# Antibody Fv substitutions against a dodecin domain-containing protein

The target was a bacterial dodecin domain-containing protein.

Target sequence: MSIAKVIEVIAEGDSLEGAVEAAVRDTGRTVREIKQVYVEGIQALVEDNRVVKYRINAKVTFVVE

Starting Fv, with the heavy chain (HC) and light chain (LC) each numbered sequentially: VH: QVQLVQSGAEVKKPGASVKVSCKASGYTFDKYLIHWVRQAPGQGLEWMGRILSDNFPIKYAPRLQDRVTMTRDTSTSTVYMELSSLRSEDTAVYYCARQYAFTLESLHKEVYWGQGTTVTVSS VL: DVVMTQSPLSLPVTLGQPASISCKSSQSLDLSEDLTLLNWFQQRPGQSPRRLIYKASSRDSGVPDRFSGSGSGTDFTLKISRVEAEDVGVYYCMQLLNLPWTFGQGTRLEIK

Modelled complex:
């Protein structure tokens, strides 16, 4: 029987896509079968009126056999 | 040499507010969560909320969310917890605790506690 | 919220004898076979909580080897192989899987 579990993570990257990939990569070091990422919040870090980094609060869903 | 140093003991009357500080040193401030946990005399531990150093969305314990506010000052590496409309049951030792924000496995490596701040609410 | 239930709540022990404290969680604390988000804390009278065990079974730095943690899923145990006078205090389990962090009620260890 497969059971879905959800964990909440904070990740960052130079782009939104990079931040989401970082969440998947970090979580993937610990768990397998990651199915989806729900991004709950986005923070853009700004320096000299330019976005330099994104941080996300995300829920990562994975399957446990 | 990571240190979390909290402000001194406070005595308050019911209905007042208290603001407790937690100053961090010995590390880069912007990658760490600060949690607040309190303990009433003779009681167990209660989590109050957490704040990331860069004003990322704050999470508060639902029981306290109407009365607690957490803020930070990055220039001094300090986090503040303010509890308003104080009642006698808010008498407790208040702790800050540091946790690295970005690695699941760091949960066991990066938990440091402050020394605690006693807040007494009495008539 | 994840409910943490400790037993016993009061634990009188004779010096030099073993002690065992149980902690049960309302849901599994395992993220993987190598990561279980359960900590044990000791609080001596008048002091801040001190972490003893992390990841259910790993001893924190400076913690005597008479302390050991075990368990997985929803059932966990802290053992002290030979109780010493300095072990008097309250012991808490804590889950870090979900916010809010939640703690067991505490087990008061006393020397009889």
């Amino acid at each position: 029987m497969s059971i879905a579990k959800v964990i909440e993570v904070i990740a960052e990257g130079d782009s939104l896509e990079g931040a989401v990939e970082a969440a998947v990569r970090d979580t993937g070091r610990t768990v397998r079968e990651i199915k989806q990422v729900y991004v709950e919040g986005i923070q853009a870090l700004v320096e000299d009126n330019r976005v330099v980094k994104y941080r996300i609060n995300a829920k990562v869903t994975f399957v446990v056999e | 040499q990571v240190q979390l140093v909290q402000s001194g003991a406070e005595v308050k009357k019911p209905g007042a507010s208290v603001k407790v500080s937690c100053k961090a040193s010995g590390y880069t401030f912007d990658k760490y969560l600060i949690h607040w946990v309190r303990q009433a005399p003779g009681q167990g531990l209660e989590w109050m909320g957490r704040i990331l150093s860069d004003n990322f969305p704050i999470k508060y314990a639902p029981r306290l969310q109407d009365r607690v506010t957490m803020t930070r000052d990055t220039s001094t590496s300090t986090v503040y917890m303010e509890l308003s409309s104080l009642r006698s049951e808010d008498t407790a030792v208040y702790y800050c605790a540091r946790q690295y924000a970005f690695t699941l496995e760091s949960l066991h490596k990066e938990v440091y506690w402050g020394q605690g701040t006693t807040v007494t609410v009495s008539s | 919220d994840v409910v943490m239930t400790q037993s016993p709540l009061s634990l009188p022990v004779t010096l030099g004898q073993p002690a065992s404290i149980s902690c049960k969680s309302s849901q599994s604390l395992d993220l993987s076979e190598d990561l279980t988000l359960l900590n044990w804390f000791q609080q001596r009278p008048g002091q801040s909580p001190r972490r003893l065990i992390y990841k259910a079974s790993s001893r924190d730095s400076g913690v005597p080897d008479r302390f050991s943690g075990s368990g997985s899923g929803t059932d966990f145990t802290l053992k002290i192989s030979r109780v010493e006078a300095e072990d008097v205090g309250v012991y808490y389990c804590m889950q870090l899987l979900n916010l809010p962090w939640t703690f067991g009620q505490g087990t008061r260890l006393e020397i009889k």

All structures and all effects of the substitutions came from computational prediction, not from measurement.

## HC histidine 108 to phenylalanine

The HC histidine 108 to phenylalanine form of the binder was predicted to grip the target more tightly than the starting Fv. Neither side chain made a lasting target contact from this CDR-H3 position, and LC Ser32 stopped resting against target Thr30, so the contacts did not explain the gain. This mutant became the reference, the design on which further substitutions were made and against which they were judged.

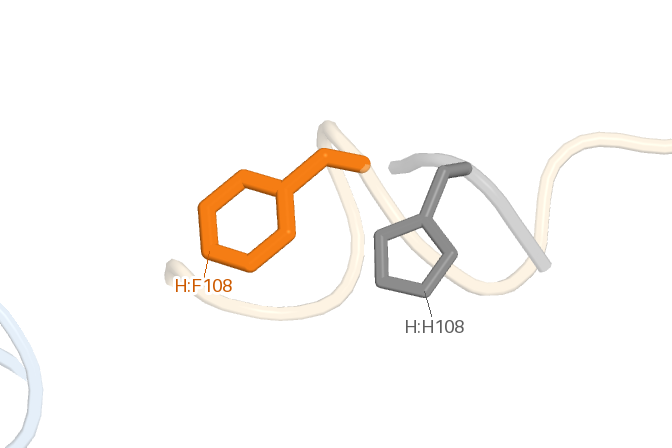
HC histidine 108 to phenylalanine, with the old side chain gray and the new one orange; target residues, blue in other close-ups, were too distant to draw. In every panel, a dashed line is a polar contact in that particular model; some don't hold up in repeat predictions, and the text doesn't count them.

## HC glutamate 105 to glycine

HC glutamate 105 to glycine: a worse binder, by prediction. In CDR-H3, HC Glu105 had formed a salt bridge with target Arg29. The mutant could not be placed reliably on the target, so its contacts were unknown. Losing the charge pair and loosening the loop with a glycine were both plausible costs, and the glutamate stayed.

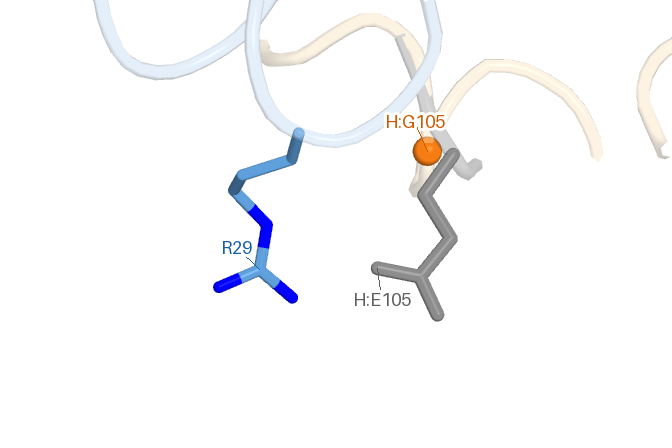
HC glutamate 105 to glycine, shown with target Arg29.

## HC phenylalanine 102 to isoleucine

As for HC phenylalanine 102 to isoleucine, the binder ended up with far worse predicted binding. The CDR-H3 ring had lain across target Ile10, Ala11, Glu12 and Arg55, all strand residues, while the mutant had no dependable binding geometry. Isoleucine kept the hydrophobic character, so the likely problem was shape: a shorter, beta-branched side chain standing in for a broad, flat ring.

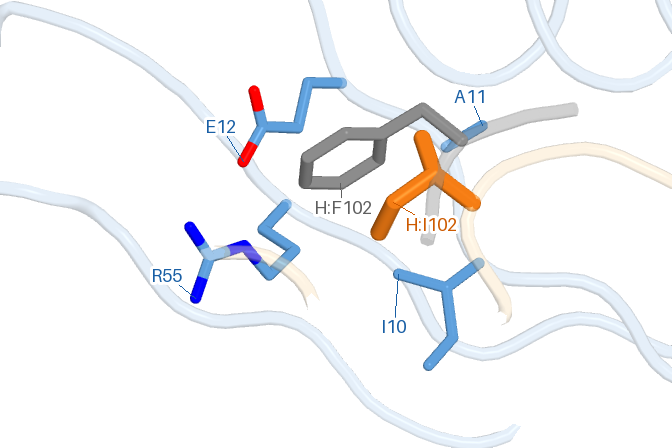
HC phenylalanine 102 to isoleucine, with target Ile10, Ala11, Glu12 and Arg55.

## HC phenylalanine 102 to asparagine

The HC phenylalanine 102 to asparagine form was expected to grip the target less tightly than the reference, though the drop was smaller than with isoleucine. Again, no trustworthy placement emerged. A small polar amide probably could not replace the ring's packing over target Ile10 and its neighbours, and phenylalanine was retained.

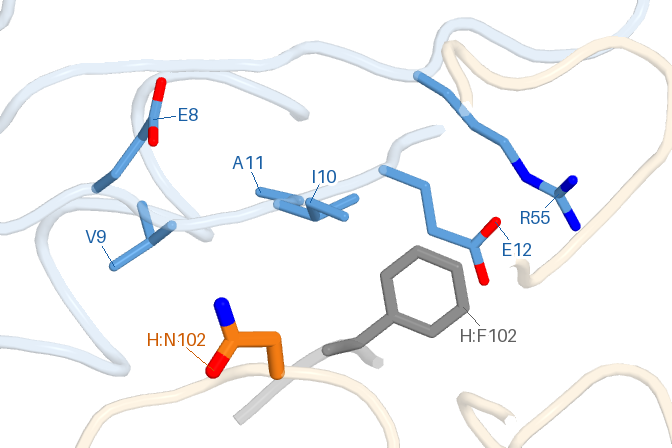
HC phenylalanine 102 to asparagine, laid onto the earlier design's pose, with target Glu8 through Glu12 and Arg55.

## LC leucine 35 to aspartate

LC leucine 35 to aspartate: a better binder in the prediction. This CDR-L1 residue sat against Thr30 on the target's helix both before and after, and HC Phe108 now reached the same threonine. A smaller, more polar side chain may have suited the partly polar threonine or let CDR-H3 settle closer. The aspartate joined HC Phe108 in the new reference.

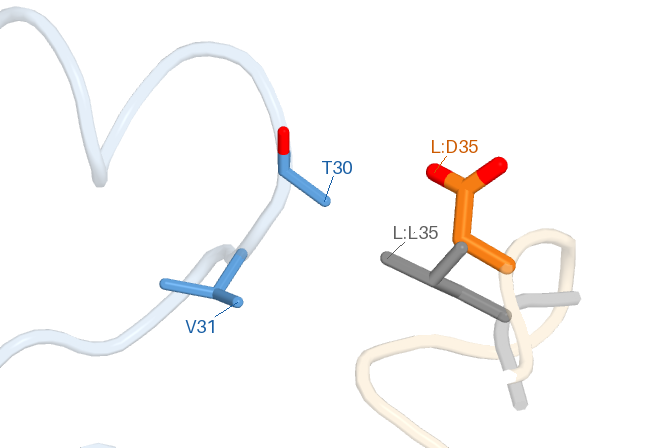
LC leucine 35 to aspartate, beside target Thr30 and Val31.

## HC proline 57 to glycine

As for HC proline 57 to glycine, the modelled binder ended up binding better. The CDR-H2 proline had made no consistent contact and the glycine only grazed target Ile10, but their surroundings shifted. HC Leu52 came against target Ile10, while HC Phe56 left it and picked up target Ile42. HC Lys31 no longer sat near the like charge of target Lys53, although HC Lys59 lost a salt bridge to target Glu40.

Removing proline's backbone constraint probably allowed the loop to seat better on the strands. This mutant became the reference.

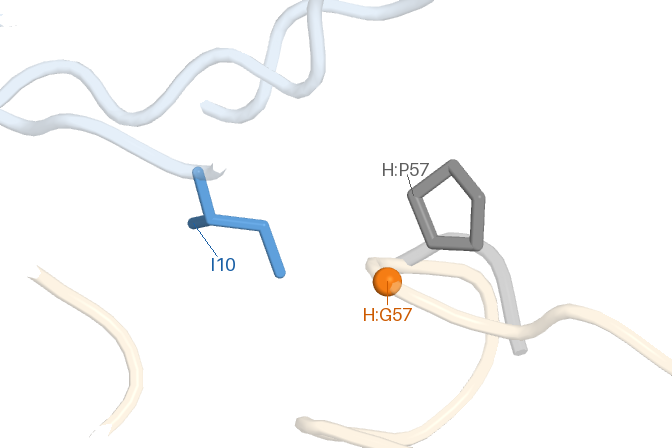
HC proline 57 to glycine, shown with target Ile10.

## HC phenylalanine 102 to valine

The HC phenylalanine 102 to valine form was computed to grip the target far less tightly. Where the ring had covered target Ile10, Ala11, Glu12 and Arg55, valine merely brushed Ile10. HC Leu33 also came away from that isoleucine, and LC Ser28 lost a hydrogen bond to target Lys5. New contacts from HC Phe56 to target Gly41 and from HC Lys59 to target Glu40 did not compensate. Together with the isoleucine result, this suggested that short, beta-branched side chains fitted especially badly here.

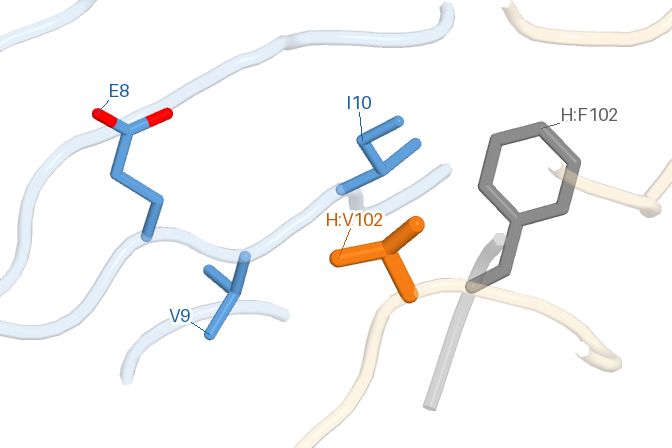
HC phenylalanine 102 to valine, with the old binder laid onto the new pose beside target Glu8, Val9 and Ile10.

## HC aspartate 54 to asparagine

HC aspartate 54 to asparagine: no real change in predicted binding. The CDR-H2 aspartate had only skimmed target Gln43, and the asparagine held no persistent contact. With no salt bridge to the target at stake, the charge seemed dispensable. The reference was unchanged.

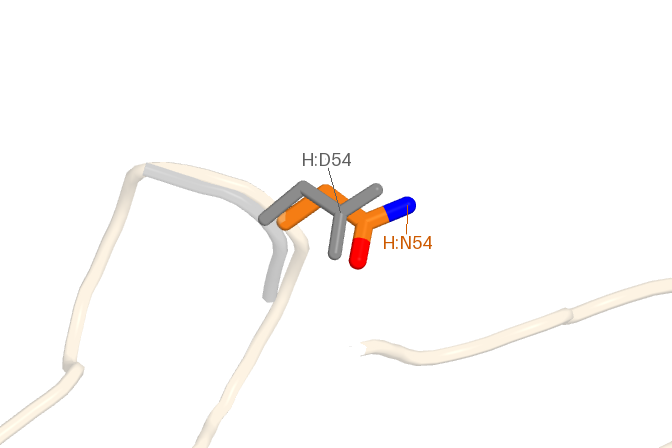
HC aspartate 54 to asparagine, with no target residue near enough to draw.

## HC leucine 52 to phenylalanine

As for HC leucine 52 to phenylalanine, the binder ended up binding worse in the prediction. The CDR-H2 leucine had rested on target Ile10. Phenylalanine kept that contact and reached target Arg55 as well, while HC Glu105 gained a salt bridge to target Arg29. These added contacts did not account for the decline, though the larger ring may have crowded a patch already occupied by HC Phe56 and Phe102. Leucine stayed.

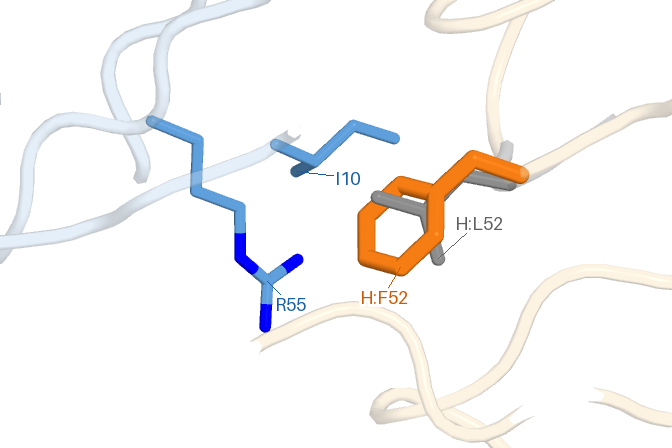
HC leucine 52 to phenylalanine, with target Ile10 and Arg55.

## HC aspartate 30 to threonine

The HC aspartate 30 to threonine form was predicted to grip the target about as tightly as the reference. In CDR-H1, a salt bridge to target Arg55 gave way to a backbone hydrogen bond with the same residue, and HC Lys31 was no longer close to that arginine's positive charge. The lost attraction and the relieved repulsion may have roughly cancelled. The substitution was not carried forward.

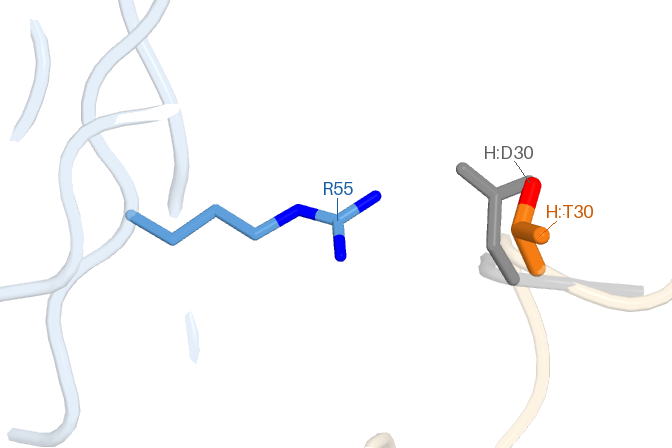
HC aspartate 30 to threonine, beside target Arg55.

## LC aspartate 35 to serine

LC aspartate 35 to serine: essentially no change in computed binding. Aspartate had packed against target Thr30, whereas serine made only glancing contact. Since a neutral residue did about as well, the earlier gain at this position probably came from exchanging leucine for something small and polar, with little owed to the negative charge. The reference kept aspartate.

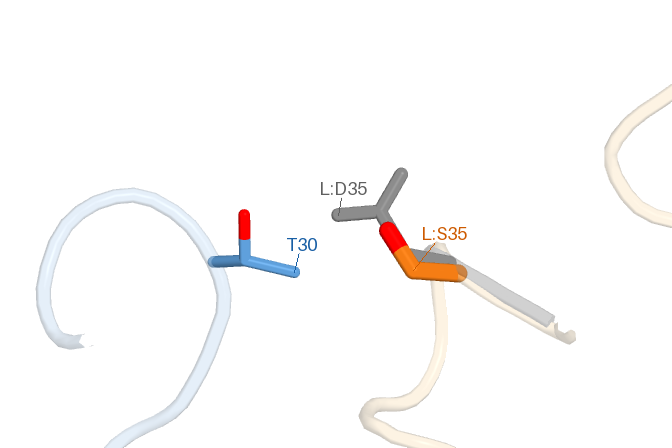
LC aspartate 35 to serine, shown with target Thr30.

## HC glycine 57 to alanine

As for HC glycine 57 to alanine, the binder was expected to bind about as well as before. The added methyl group turned a marginal touch on target Ile10 into proper packing, without a clear benefit. This fitted the idea that removing proline had mattered more than having glycine's particular flexibility. Glycine remained in place.

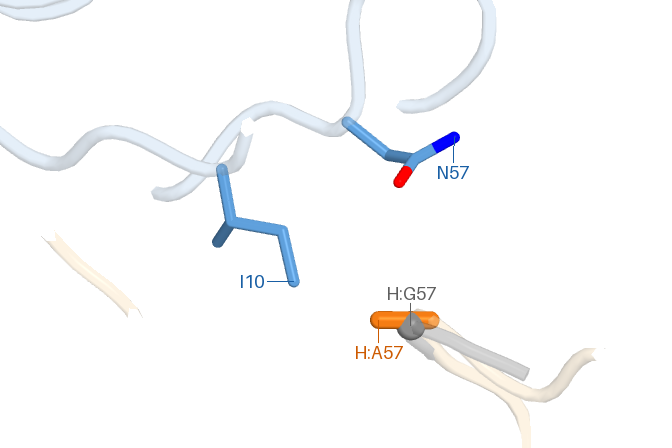
HC glycine 57 to alanine, with target Ile10 and Asn57.

## LC asparagine 98 to isoleucine

The LC asparagine 98 to isoleucine form gripped the target about as tightly in the prediction. The CDR-L3 asparagine had been in faint contact with target Val6, and isoleucine found no stable partner. Extra hydrophobic surface apparently offered little at this fringe position, so the reference stood.

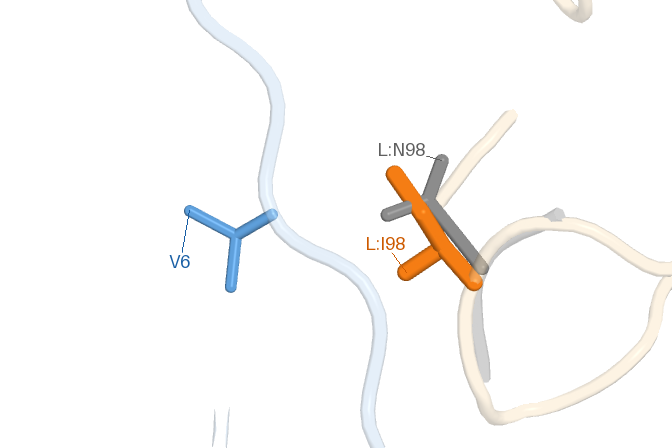
LC asparagine 98 to isoleucine, near target Val6.

## HC phenylalanine 102 to methionine

HC phenylalanine 102 to methionine: a worse binder as modelled. Methionine still reached target Ile10, Glu12 and Arg55 but missed Ala11, and HC Leu104 lost its backbone hydrogen bond to target Asp26. HC Lys59 paired with target Glu40, HC Glu105 leaned on target Arg29 and HC Lys31 moved clear of target Arg55, yet these were not enough. A long, flexible chain seemed to imitate the ring better than valine or isoleucine had, but only in part. Phenylalanine was kept.

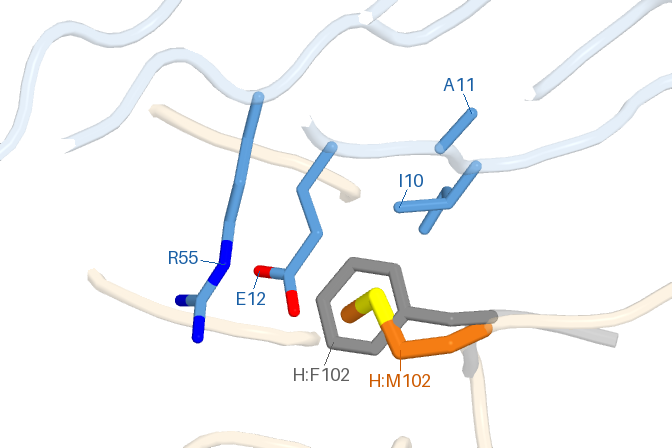
HC phenylalanine 102 to methionine, with target Ile10, Ala11, Glu12 and Arg55.

## LC proline 100 to threonine

As for LC proline 100 to threonine, predicted binding ended up worse. Neither residue engaged the target consistently from this CDR-L3 position. Elsewhere, LC Ser28 lost its hydrogen bonds to target Lys5, HC Leu33 left target Ile10, and HC Lys31 approached the like charge of target Lys53. In exchange, HC Glu105 touched target Arg29 and LC Leu31 touched target Ile7. The proline, which was retained, probably helped indirectly by holding a loop shape that positioned both chains.

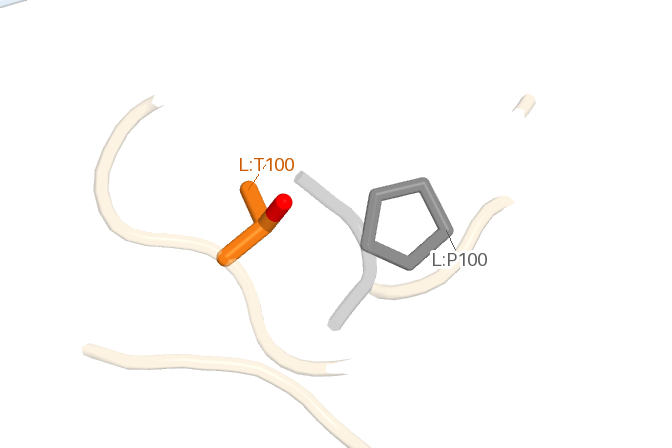
LC proline 100 to threonine, with the old binder laid onto the new pose and no target residue close enough to draw.

## LC leucine 31 to isoleucine

The LC leucine 31 to isoleucine form was computed to hold the target about as tightly as the reference. The CDR-L1 leucine had nestled against target Thr30, Val31 and Phe62, and isoleucine kept the valine and phenylalanine. LC Asp35 also let go of target Thr30, while HC Glu105 gained a salt bridge to target Arg29. This hydrophobic patch appeared to accept either isomer, and leucine stayed.

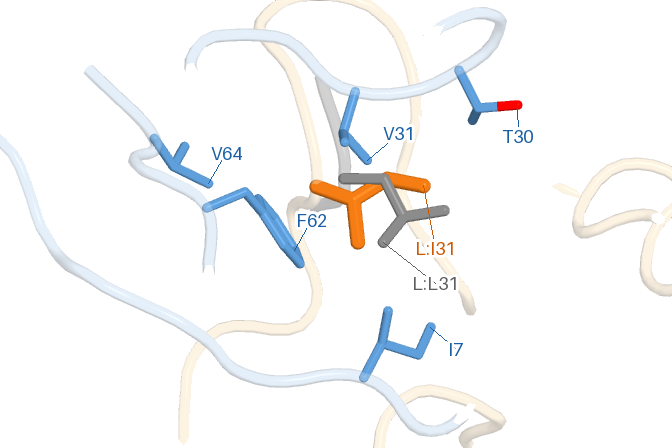
LC leucine 31 to isoleucine, among target Ile7, Thr30, Val31, Phe62 and Val64.

## LC leucine 99 to histidine

LC leucine 99 to histidine: no appreciable change in predicted binding. The CDR-L3 leucine had hardly reached target Glu8, whereas histidine lay against it and formed a hydrogen bond. The cost of stripping water from these polar groups may have offset the new bond. The substitution was not adopted.

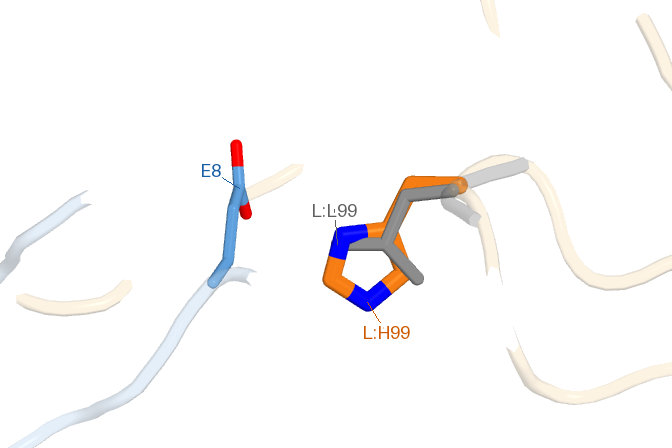
LC leucine 99 to histidine, beside target Glu8.

## LC leucine 97 to lysine

As for LC leucine 97 to lysine, the modelled binder ended up binding worse. The CDR-L3 leucine had lain along target Lys5, and the substitution put another positive charge beside it. LC Ser28 lost its hydrogen bonds to that target lysine, and LC Leu31 traded target Val31 for Ile7. Charge repulsion was the likely cause, and the reference kept leucine.

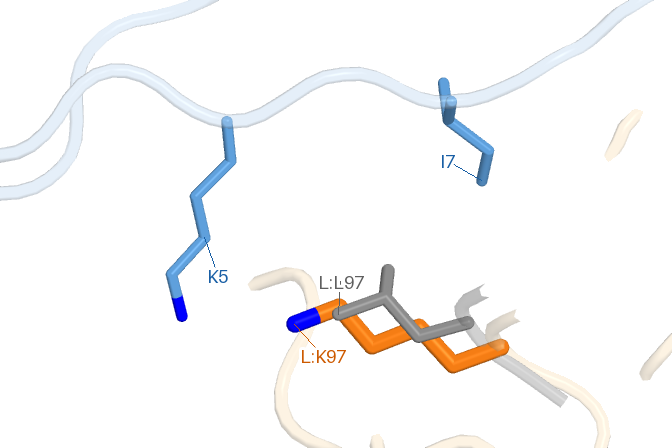
LC leucine 97 to lysine, with target Lys5 and Ile7.

## The resulting design and what the target favored

The best design overall combined HC histidine 108 to phenylalanine, LC leucine 35 to aspartate and HC proline 57 to glycine. It was predicted to bind far better than the starting Fv, although confidence in its modelled interface was only moderate.

Final sequence: VH: QVQLVQSGAEVKKPGASVKVSCKASGYTFDKYLIHWVRQAPGQGLEWMGRILSDNFGIKYAPRLQDRVTMTRDTSTSTVYMELSSLRSEDTAVYYCARQYAFTLESLFKEVYWGQGTTVTVSS VL: DVVMTQSPLSLPVTLGQPASISCKSSQSLDLSEDDTLLNWFQQRPGQSPRRLIYKASSRDSGVPDRFSGSGSGTDFTLKISRVEAEDVGVYYCMQLLNLPWTFGQGTRLEIK

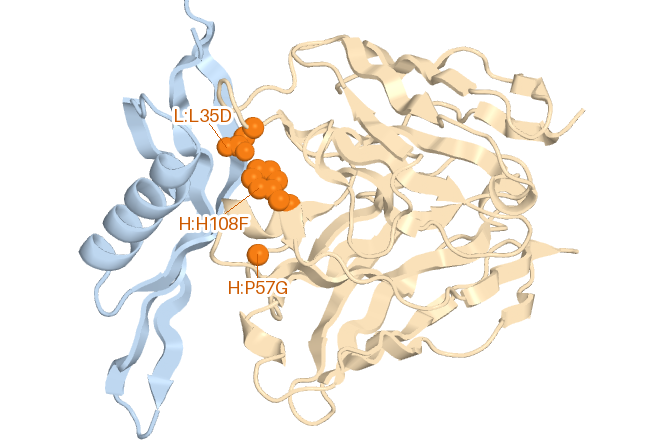
The whole final complex, with the target pale blue, the binder pale orange and the side chains that differed from the start as orange spheres.

On the target's strands, the predictions favored broad hydrophobic cover around Ile10 and Arg55. The clearest preference was phenylalanine at HC 102, where every replacement tried did worse and the beta-branched ones far worse. HC Leu33, Leu52 and Phe56 completed that cover, with leucine preferred to phenylalanine at HC 52 and a small residue preferred to proline at HC 57. Salt bridges surrounded it, from HC Arg50 and Lys59 to target Glu8, from HC Lys31 to target Glu12, and from HC Asp30 to target Arg55. Of these charged residues only HC Asp30 was varied, and threonine served about equally well.

Along the target's helix, the favored design placed HC Leu104, HC Phe108 and LC Leu31 around target Thr30. The predictions preferred glutamate to glycine at HC 105 and a small polar residue at LC 35, and accepted leucine or isoleucine at LC 31 against target Val31 and Phe62. At target Lys5, they favored an uncharged leucine at LC 97, alongside hydrogen bonds from LC Ser28 and Asp30.

On these predictions, the main things to avoid were giving up the ring at HC 102, adding bulk at HC 52, placing a positive charge beside target Lys5 and disturbing LC Pro100. Extra contacts alone did not guarantee better predicted binding, and residues with little direct contact could still matter, probably by shaping the loops.